The surface that the binder covered was a patch of strands bearing aromatic side chains, bordered by loops rich in acidic residues. It belonged to an NlpE C-terminal OB domain-containing protein from Cytophagales, possibly just one domain of it.

The target's sequence was: MNKLFYALLLIGLFSACHEREIHCDEGEGQRFEVKNQEGWVFFDDRFDTYVVRHHVEGTIDSFRTYIICNVTNELKDEEQSILFSGEAQPLKKKHQPSMLIAGEEFFVISLREVMLAPHEQQI

The starting design, a 90-residue helical minibinder, was: SRRLRRIIRRLKRKVSRILRVAYRTYREAEREGVSREILERALDHIQANERAVFGNPGVTPKQLRFAIWFLVNAIKFLREQIEEARRRRQ

Modelled complex:
Amino acid sequence: MNKLFYALLLIGLFSACHEREIHCDEGEGQRFEVKNQEGWVFFDDRFDTYVVRHHVEGTIDSFRTYIICNVTNELKDEEQSILFSGEAQPLKKKHQPSMLIAGEEFFVISLREVMLAPHEQQI
Amino acid sequence: SRRLRRIIRRLKRKVSRILRVAYRTYREAEREGVSREILERALDHIQANERAVFGNPGVTPKQLRFAIWFLVNAIKFLREQIEEARRRRQ
């Protein structure tokens, strides 16, 4: 029973999880450049793909969540702090979740440059 | 598993160290005259992360690494507020 259930889950994951791609055209409004910003990369269940979350400087709880439309395998290994650059655009309102972190704003980003940045070492 | 438990224990020790820095920085911000509203919000977030890590028996490495990231950002924010408060007194 459990082994068959796990096998069906794995098959389902491959079938449903060829990684839902948020296309780079899921944004609207003015495009802008992101240059060498710190962010936290993780898989976000709300979008069924990887995002990078940036903590807005000068605030304690304002965040920009950039949905990555060109995810690479290096980003999928572990949740990690990165320095990132790329071209971003506000996420179309119809794709924005009805939640959650107060002060969270949503964008789509095409990453151009990514570097690992061990965040905890800065304190 | 044994490996997972070791990873969680190591990350919890790191969270503990960072929390000590966060509380020390908070107390410095109080001494330097950072506004009460900022201090209350910062403390709420620090305490919420502490509870999410140590009050959650099922805490995962993902949650622990996120708490570390958030707490480091909170410390940086408080240090900025301390410097701003010092400038206002000059």

Every structure and binding outcome here came from computational prediction, and none was measured. Each mutant was built on the best design so far, the incumbent, and compared with it.

We began with His45Phe/Phe70Arg, likely a poorer binder than the incumbent. His45, on the binder's second helix, had touched the target's Ile60 and hydrogen-bonded to its Asp61, while Phe70, on the third, had rested on target Phe63. Phenylalanine could not make that hydrogen bond, and the mutant could not be placed reliably.

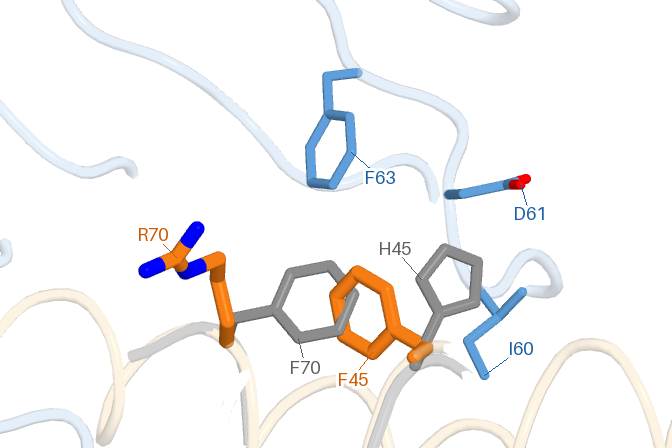
His45Phe/Phe70Arg near target Ile60, Asp61 and Phe63, with old side chains gray, new ones orange and target residues blue. Dashes in these pictures mark polar contacts in a single prediction; the discussion ignores those that don't recur across predictions.

The Ile18Thr/Trp69Phe mutant's predicted affinity sank below the incumbent's. Ile18, on the first helix, had met target Ile123, and Trp69, on the third, had spanned target Trp40, Arg53, His55, Phe63 and His119. Both swaps removed hydrophobic bulk, and no dependable complex emerged.

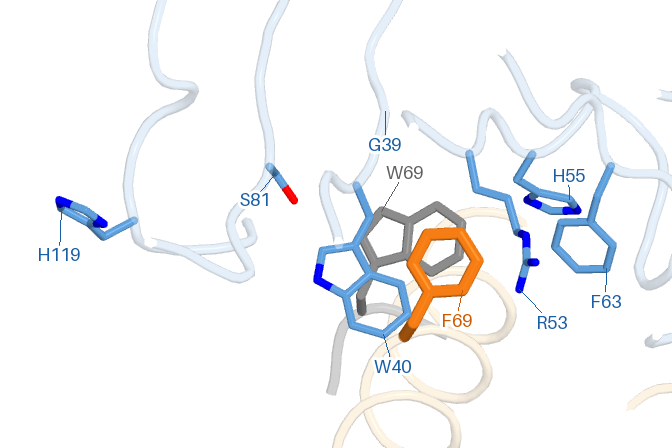
Trp69Phe with target Trp40, Arg53, His55 and Phe63.

Introduced into this binder, His45Phe/Lys62Gln/Trp69Phe/Phe70Arg was a large predicted improvement, and it became the incumbent. Phe45 lay against target Ile60 and Asp61, and Phe69 against Trp40, Phe42, Arg53 and Phe63. Gln62 gave up the lysine's salt bridge to target Glu79 and grazed Phe43 and Asp45, while Arg70 had no steady partner. The binder shifted, losing contacts with target His119, Glu120 and Gln122. Three of these swaps had appeared in losing mutants, so the gain probably depended on the combination and its new seating.

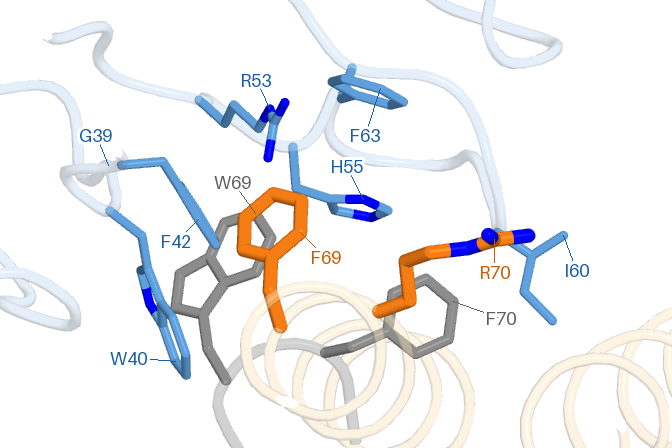
Trp69Phe/Phe70Arg with target Trp40, Phe42, Arg53 and Phe63.

Next came Leu11Glu/Ile68Leu/Arg79Leu/Glu80Leu, likely a far poorer binder, with no trustworthy placement. Binder Ile68 had leaned on target Trp40, whereas the other three had touched little or nothing. Reshaping that contact may have hurt, as may putting an acid at position 11, near target Glu79.

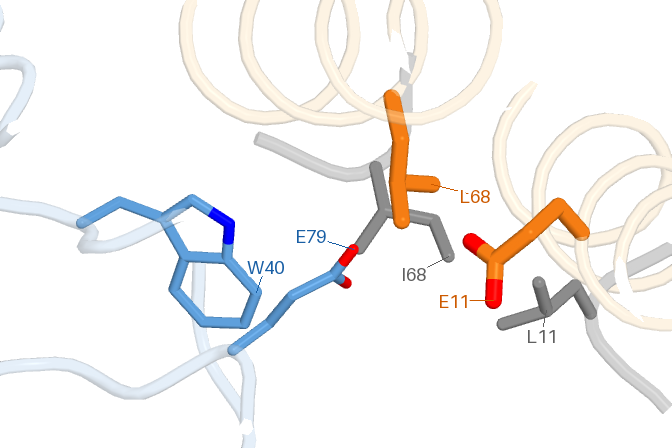
Ile68Leu/Leu11Glu with target Trp40 and Glu79.

The Ile18Met/Arg65Phe/Asn73Val/Phe77Thr mutant's computed affinity fell far below the incumbent's. Binder Arg65 had formed salt bridges with target Glu78 and Glu79, which phenylalanine could not replace. Ile18 had touched target Ile123, Asn73 target His55, and Phe77 the target loop of Gly58, Thr59 and Ile60. The complex became uncertain, and no one swap could be blamed.

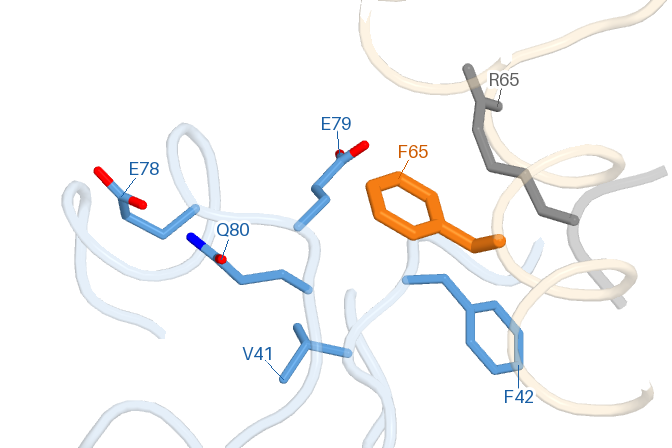
Arg65Phe with target Phe42, Glu78 and Glu79.

Arg65Asn/Phe69Tyr was a large setback for predicted binding and left the binder's position unresolved. Asparagine was short and uncharged, a poor substitute beside the target's Glu78 and Glu79. Tyrosine added a hydroxyl where Phe69 had nestled among the target's aromatic rings, and burying it may have been costly.

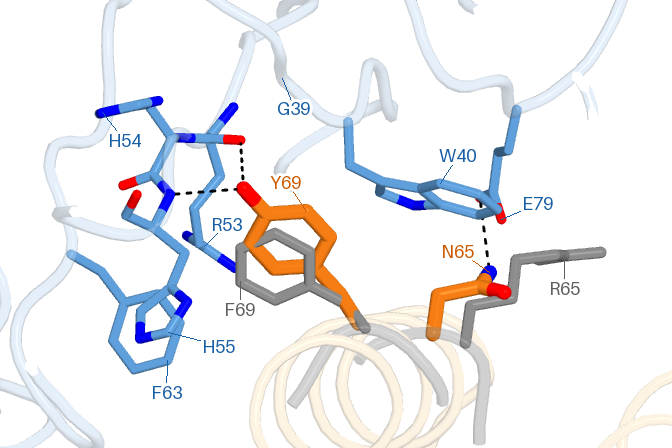
Phe69Tyr/Arg65Asn with target Trp40, Arg53, Phe63 and Glu79.

With Ala74Gln/Phe77Leu we likely had a much weaker binder, one that could not be seated with confidence. Both original residues had touched target Ile60. Glutamine may have crowded it, and leucine lacked the flat face that Phe77 had laid along that loop.

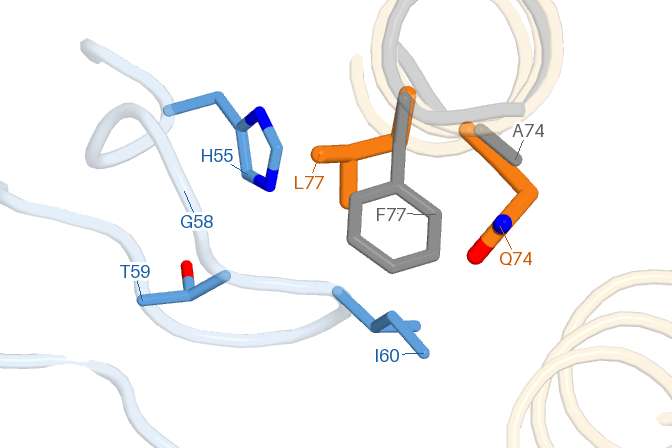
Phe77Leu/Ala74Gln with target Gly58, Thr59 and Ile60.

The Phe66Leu/Ile68Tyr mutant's modelled affinity dropped far below the incumbent's. Binder Phe66 had reached target Phe42, Arg53, Phe63 and Ile101, but leucine kept only Ile101. Tyr68 still met target Trp40, and binder Arg65 picked up target Phe42. The lost aromatic packing at position 66 seemed the likeliest cause.

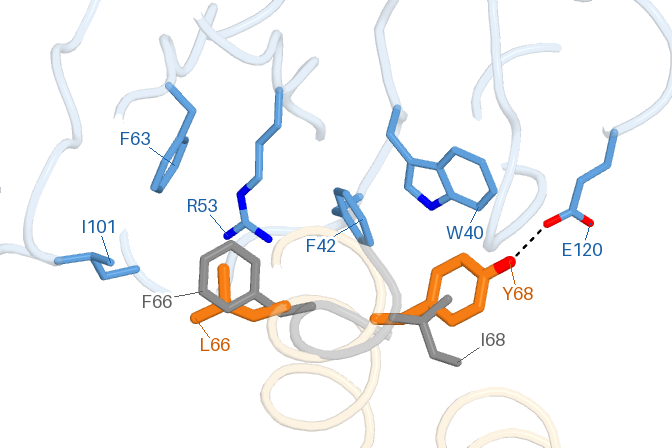
Phe66Leu/Ile68Tyr with target Trp40, Phe42, Arg53, Phe63 and Ile101.

Introduced next, Ile18Thr/Ile38Thr was a predicted improvement and was carried forward. Thr18 touched target Ile123 as isoleucine had, and binder position 38, on the second helix, had no steady contact before or after. The contacts did not explain the gain.

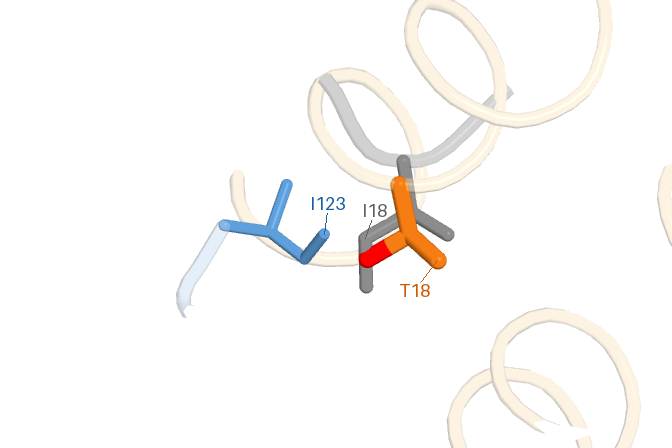
Ile18Thr with target Ile123.

Glu80Leu/Glu84Gln, late in the third helix, was likely a better binder and became the incumbent. Glu80 had grazed target Gly58, Leu80 brushed both that and Glu57, and position 84 stayed clear. Shedding negative charge may have suited this acidic target.

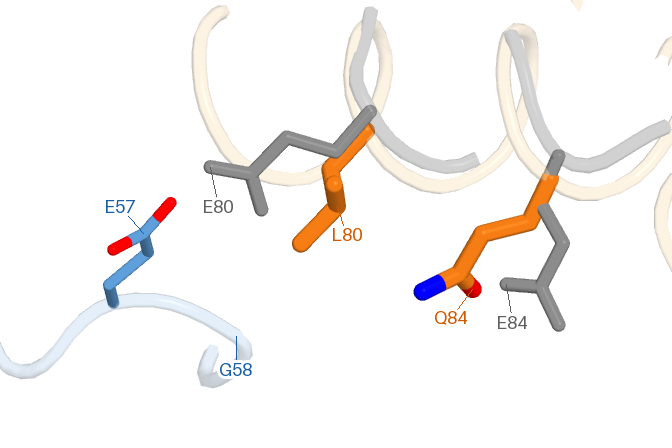
Glu80Leu/Glu84Gln with target Glu57 and Gly58.

The Thr18Leu/Asn73Ile mutant's expected affinity sank well below the incumbent's, with no reliable binding mode. Thr18 had by now only skimmed target Ile123, while Asn73 had sat against target His55. Like valine earlier, a branched hydrophobe may have made a poor neighbour for that polar ring.

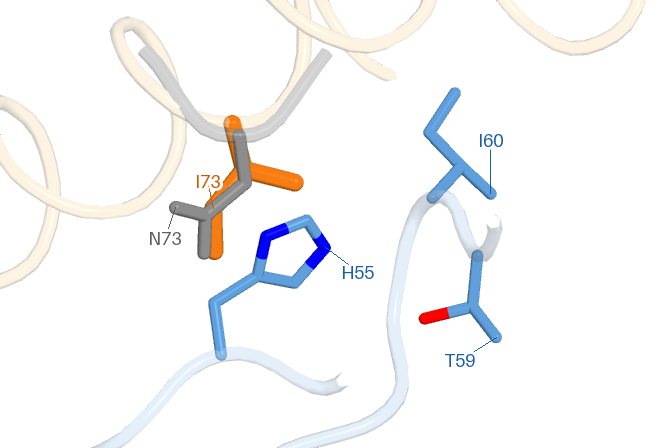
Asn73Ile with target His55, Thr59 and Ile60.

In this binder, Leu11Tyr/Phe77Met was a major predicted setback, and its placement was doubtful. Leu11 had scarcely reached target Glu79, so suspicion fell more on position 77, where flexible methionine replaced a rigid ring against the target's Gly58 loop.

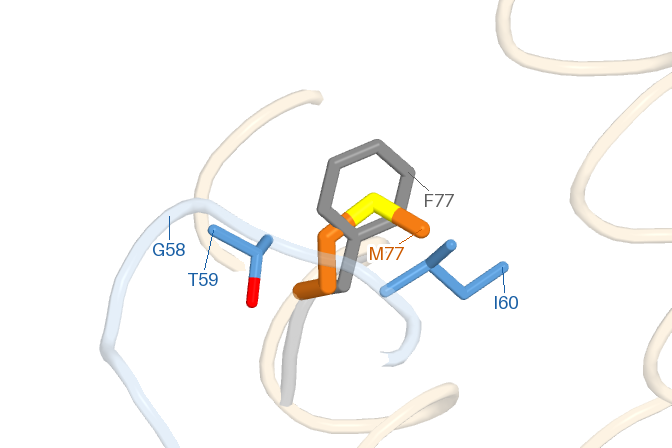
Phe77Met, laid onto the earlier design's pose, with target Gly58, Thr59 and Ile60.

Phe66Trp/Phe69Tyr was likely a far poorer binder, yielding no convincing complex. The two phenylalanines had shared target Phe42, Arg53 and Phe63. Both replacements were aromatic but larger and more polar, which suggested a close fit at one or both sites.

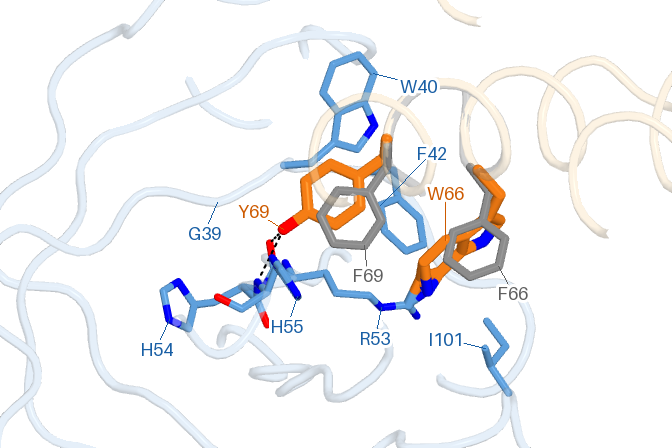
Phe69Tyr/Phe66Trp with target Trp40, Phe42, Arg53 and Ile101.

The Ile75Val/Phe77Leu mutant's predicted affinity fell far short of the incumbent's, and its docking was uncertain. Binder Ile75 had made only glancing contact with target Ile123, so the loss of Phe77's ring from the target loop was the more plausible cause.

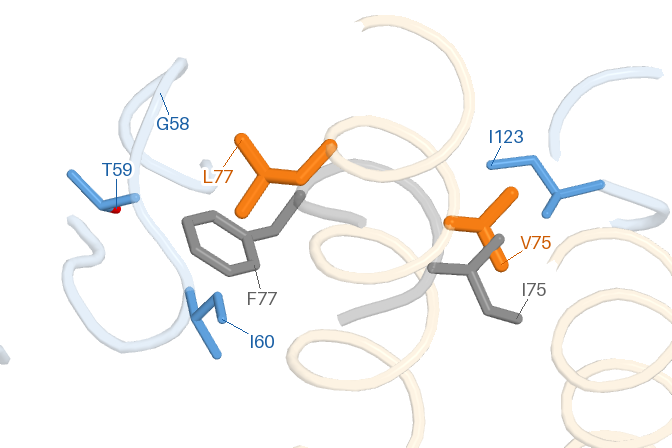
Phe77Leu/Ile75Val with target Gly58, Thr59, Ile60 and Ile123.

Introduced together, Leu11Ala/Thr18Ser/Ala42Gly/Ile68Asp dealt a large setback to computed binding, leaving no credible arrangement. The first three positions had only brushed target Glu79, Ile123 and Ile60, respectively. Aspartate put a charge where Ile68 had covered target Trp40, and glycine may also have loosened the second helix.

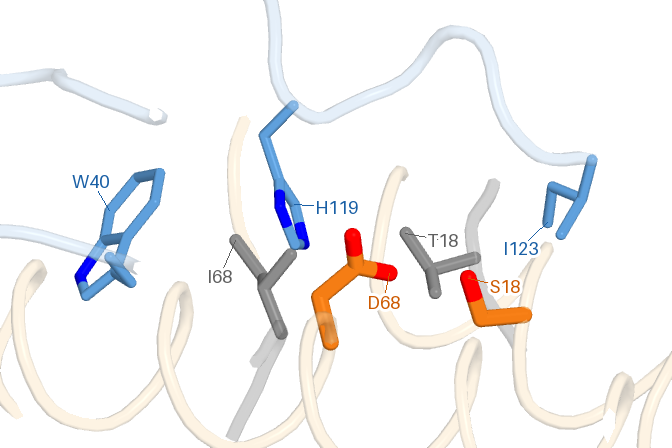
Ile68Asp/Thr18Ser with target Trp40 and Ile123.

Arg41Tyr/Ala74Arg/Lys76Glu/Leu80Met was likely a much poorer binder and could not be positioned dependably. Binder Lys76 had formed a salt bridge with target Glu38, so reversing its charge probably turned attraction into repulsion. The other three had lightly touched the target loop from Glu57 to Ile60.

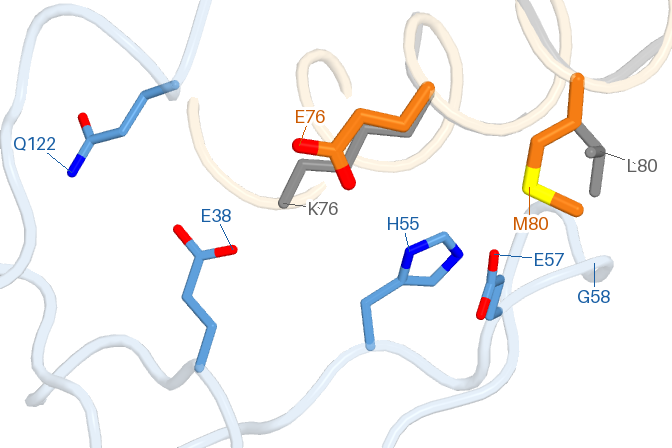
Lys76Glu/Leu80Met, laid onto the earlier design's pose, with target Glu38, Glu57 and Gly58.

The Ile68Val/Phe77Lys mutant's modelled affinity sank far below the incumbent's, without a settled complex. Valine offered target Trp40 less surface than isoleucine had, and lysine brought a flexible, charged chain where the ring had met target Ile60.

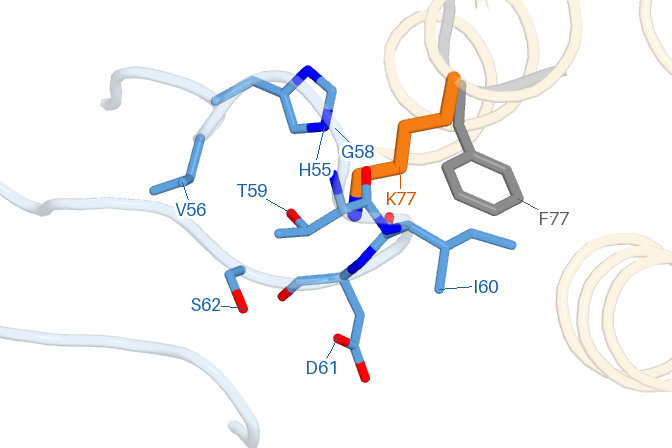
Phe77Lys, laid onto the earlier design's pose, with target Gly58, Thr59 and Ile60.

Phe66Asp/Phe77His was a severe setback for predicted binding, and the binder's location was again unclear. Aspartate probably fitted badly among target Phe42, Phe63 and Ile101, despite the nearby Arg53. Histidine kept a ring at binder position 77, but a smaller, more polar one.

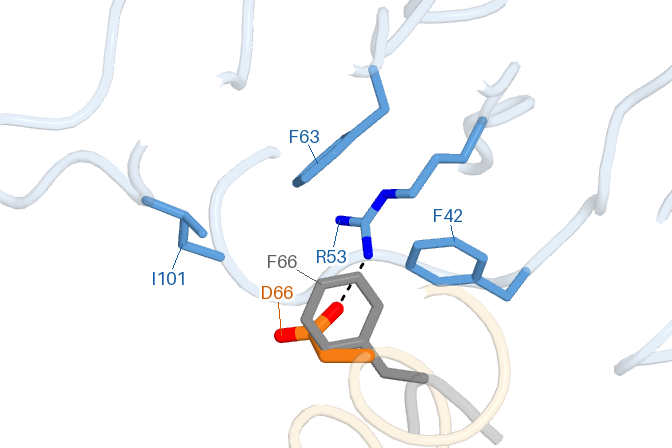
Phe66Asp with target Phe42, Arg53, Phe63 and Ile101.

Arg10Val/Phe45Tyr was likely a poorer binder than the incumbent. Arg10, on the first helix, had formed a salt bridge with target Glu79, whereas valine made no lasting contact. Tyr45 kept phenylalanine's packing on target Ile60 and Asp61, so the missing charge pair seemed the likelier reason.

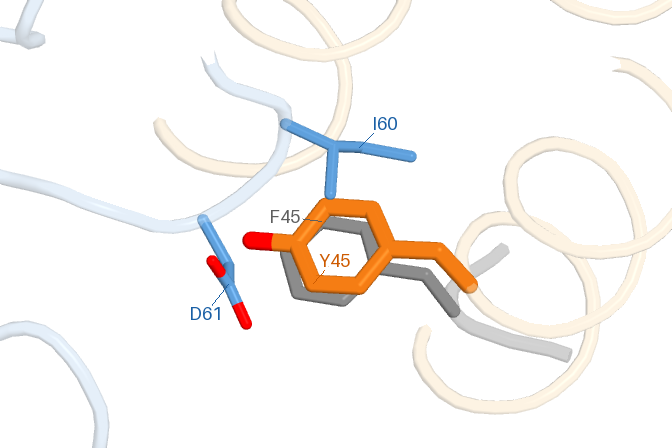
Phe45Tyr with target Ile60 and Asp61.

The best design therefore carried His45Phe/Lys62Gln/Trp69Phe/Phe70Arg, then Ile18Thr/Ile38Thr, then Glu80Leu/Glu84Gln. It was predicted to bind far better than the start, through a confidently modelled interface.

Its sequence was: SRRLRRIIRRLKRKVSRTLRVAYRTYREAEREGVSRETLERALDFIQANERAVFGNPGVTPQQLRFAIFRLVNAIKFLRLQIEQARRRRQ

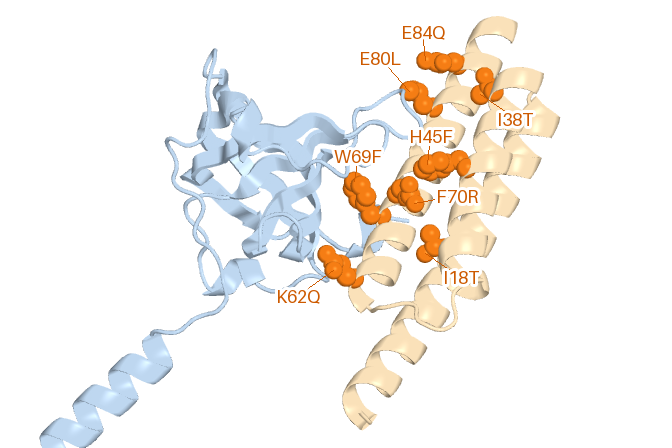
The whole final complex, target pale blue and binder pale orange, with side chains that differ from the start as orange spheres.

So what did this target want? No swap was tested alone, so the lessons were inferences. The predictions favored a hydrophobic centre on the binder's third helix, with Phe66 and Phe69 against target Phe42, Arg53 and Phe63, and Ile68, Phe69 and Val72 against target Trp40. They favored further phenylalanines at binder positions 45 and 77, both on the target's Ile60 loop.

Around that centre, they favored positive charges, with binder Arg10 at target Glu79, Arg65 at Glu78 and Glu79, and Lys76 at Glu38. Neutral polar side chains completed the interface, with binder Asn73 against target His55 and Gln62 hydrogen-bonded to the backbone of target Phe43. Away from the main contacts, they favored a binder without the acids at positions 80 and 84.

What the predictions disfavored was replacing Phe66, Ile68 or Phe77, even with similar side chains, adding a hydroxyl to Phe69, putting a branched hydrophobe at position 73, and removing or reversing the positive charges that faced the target's glutamates.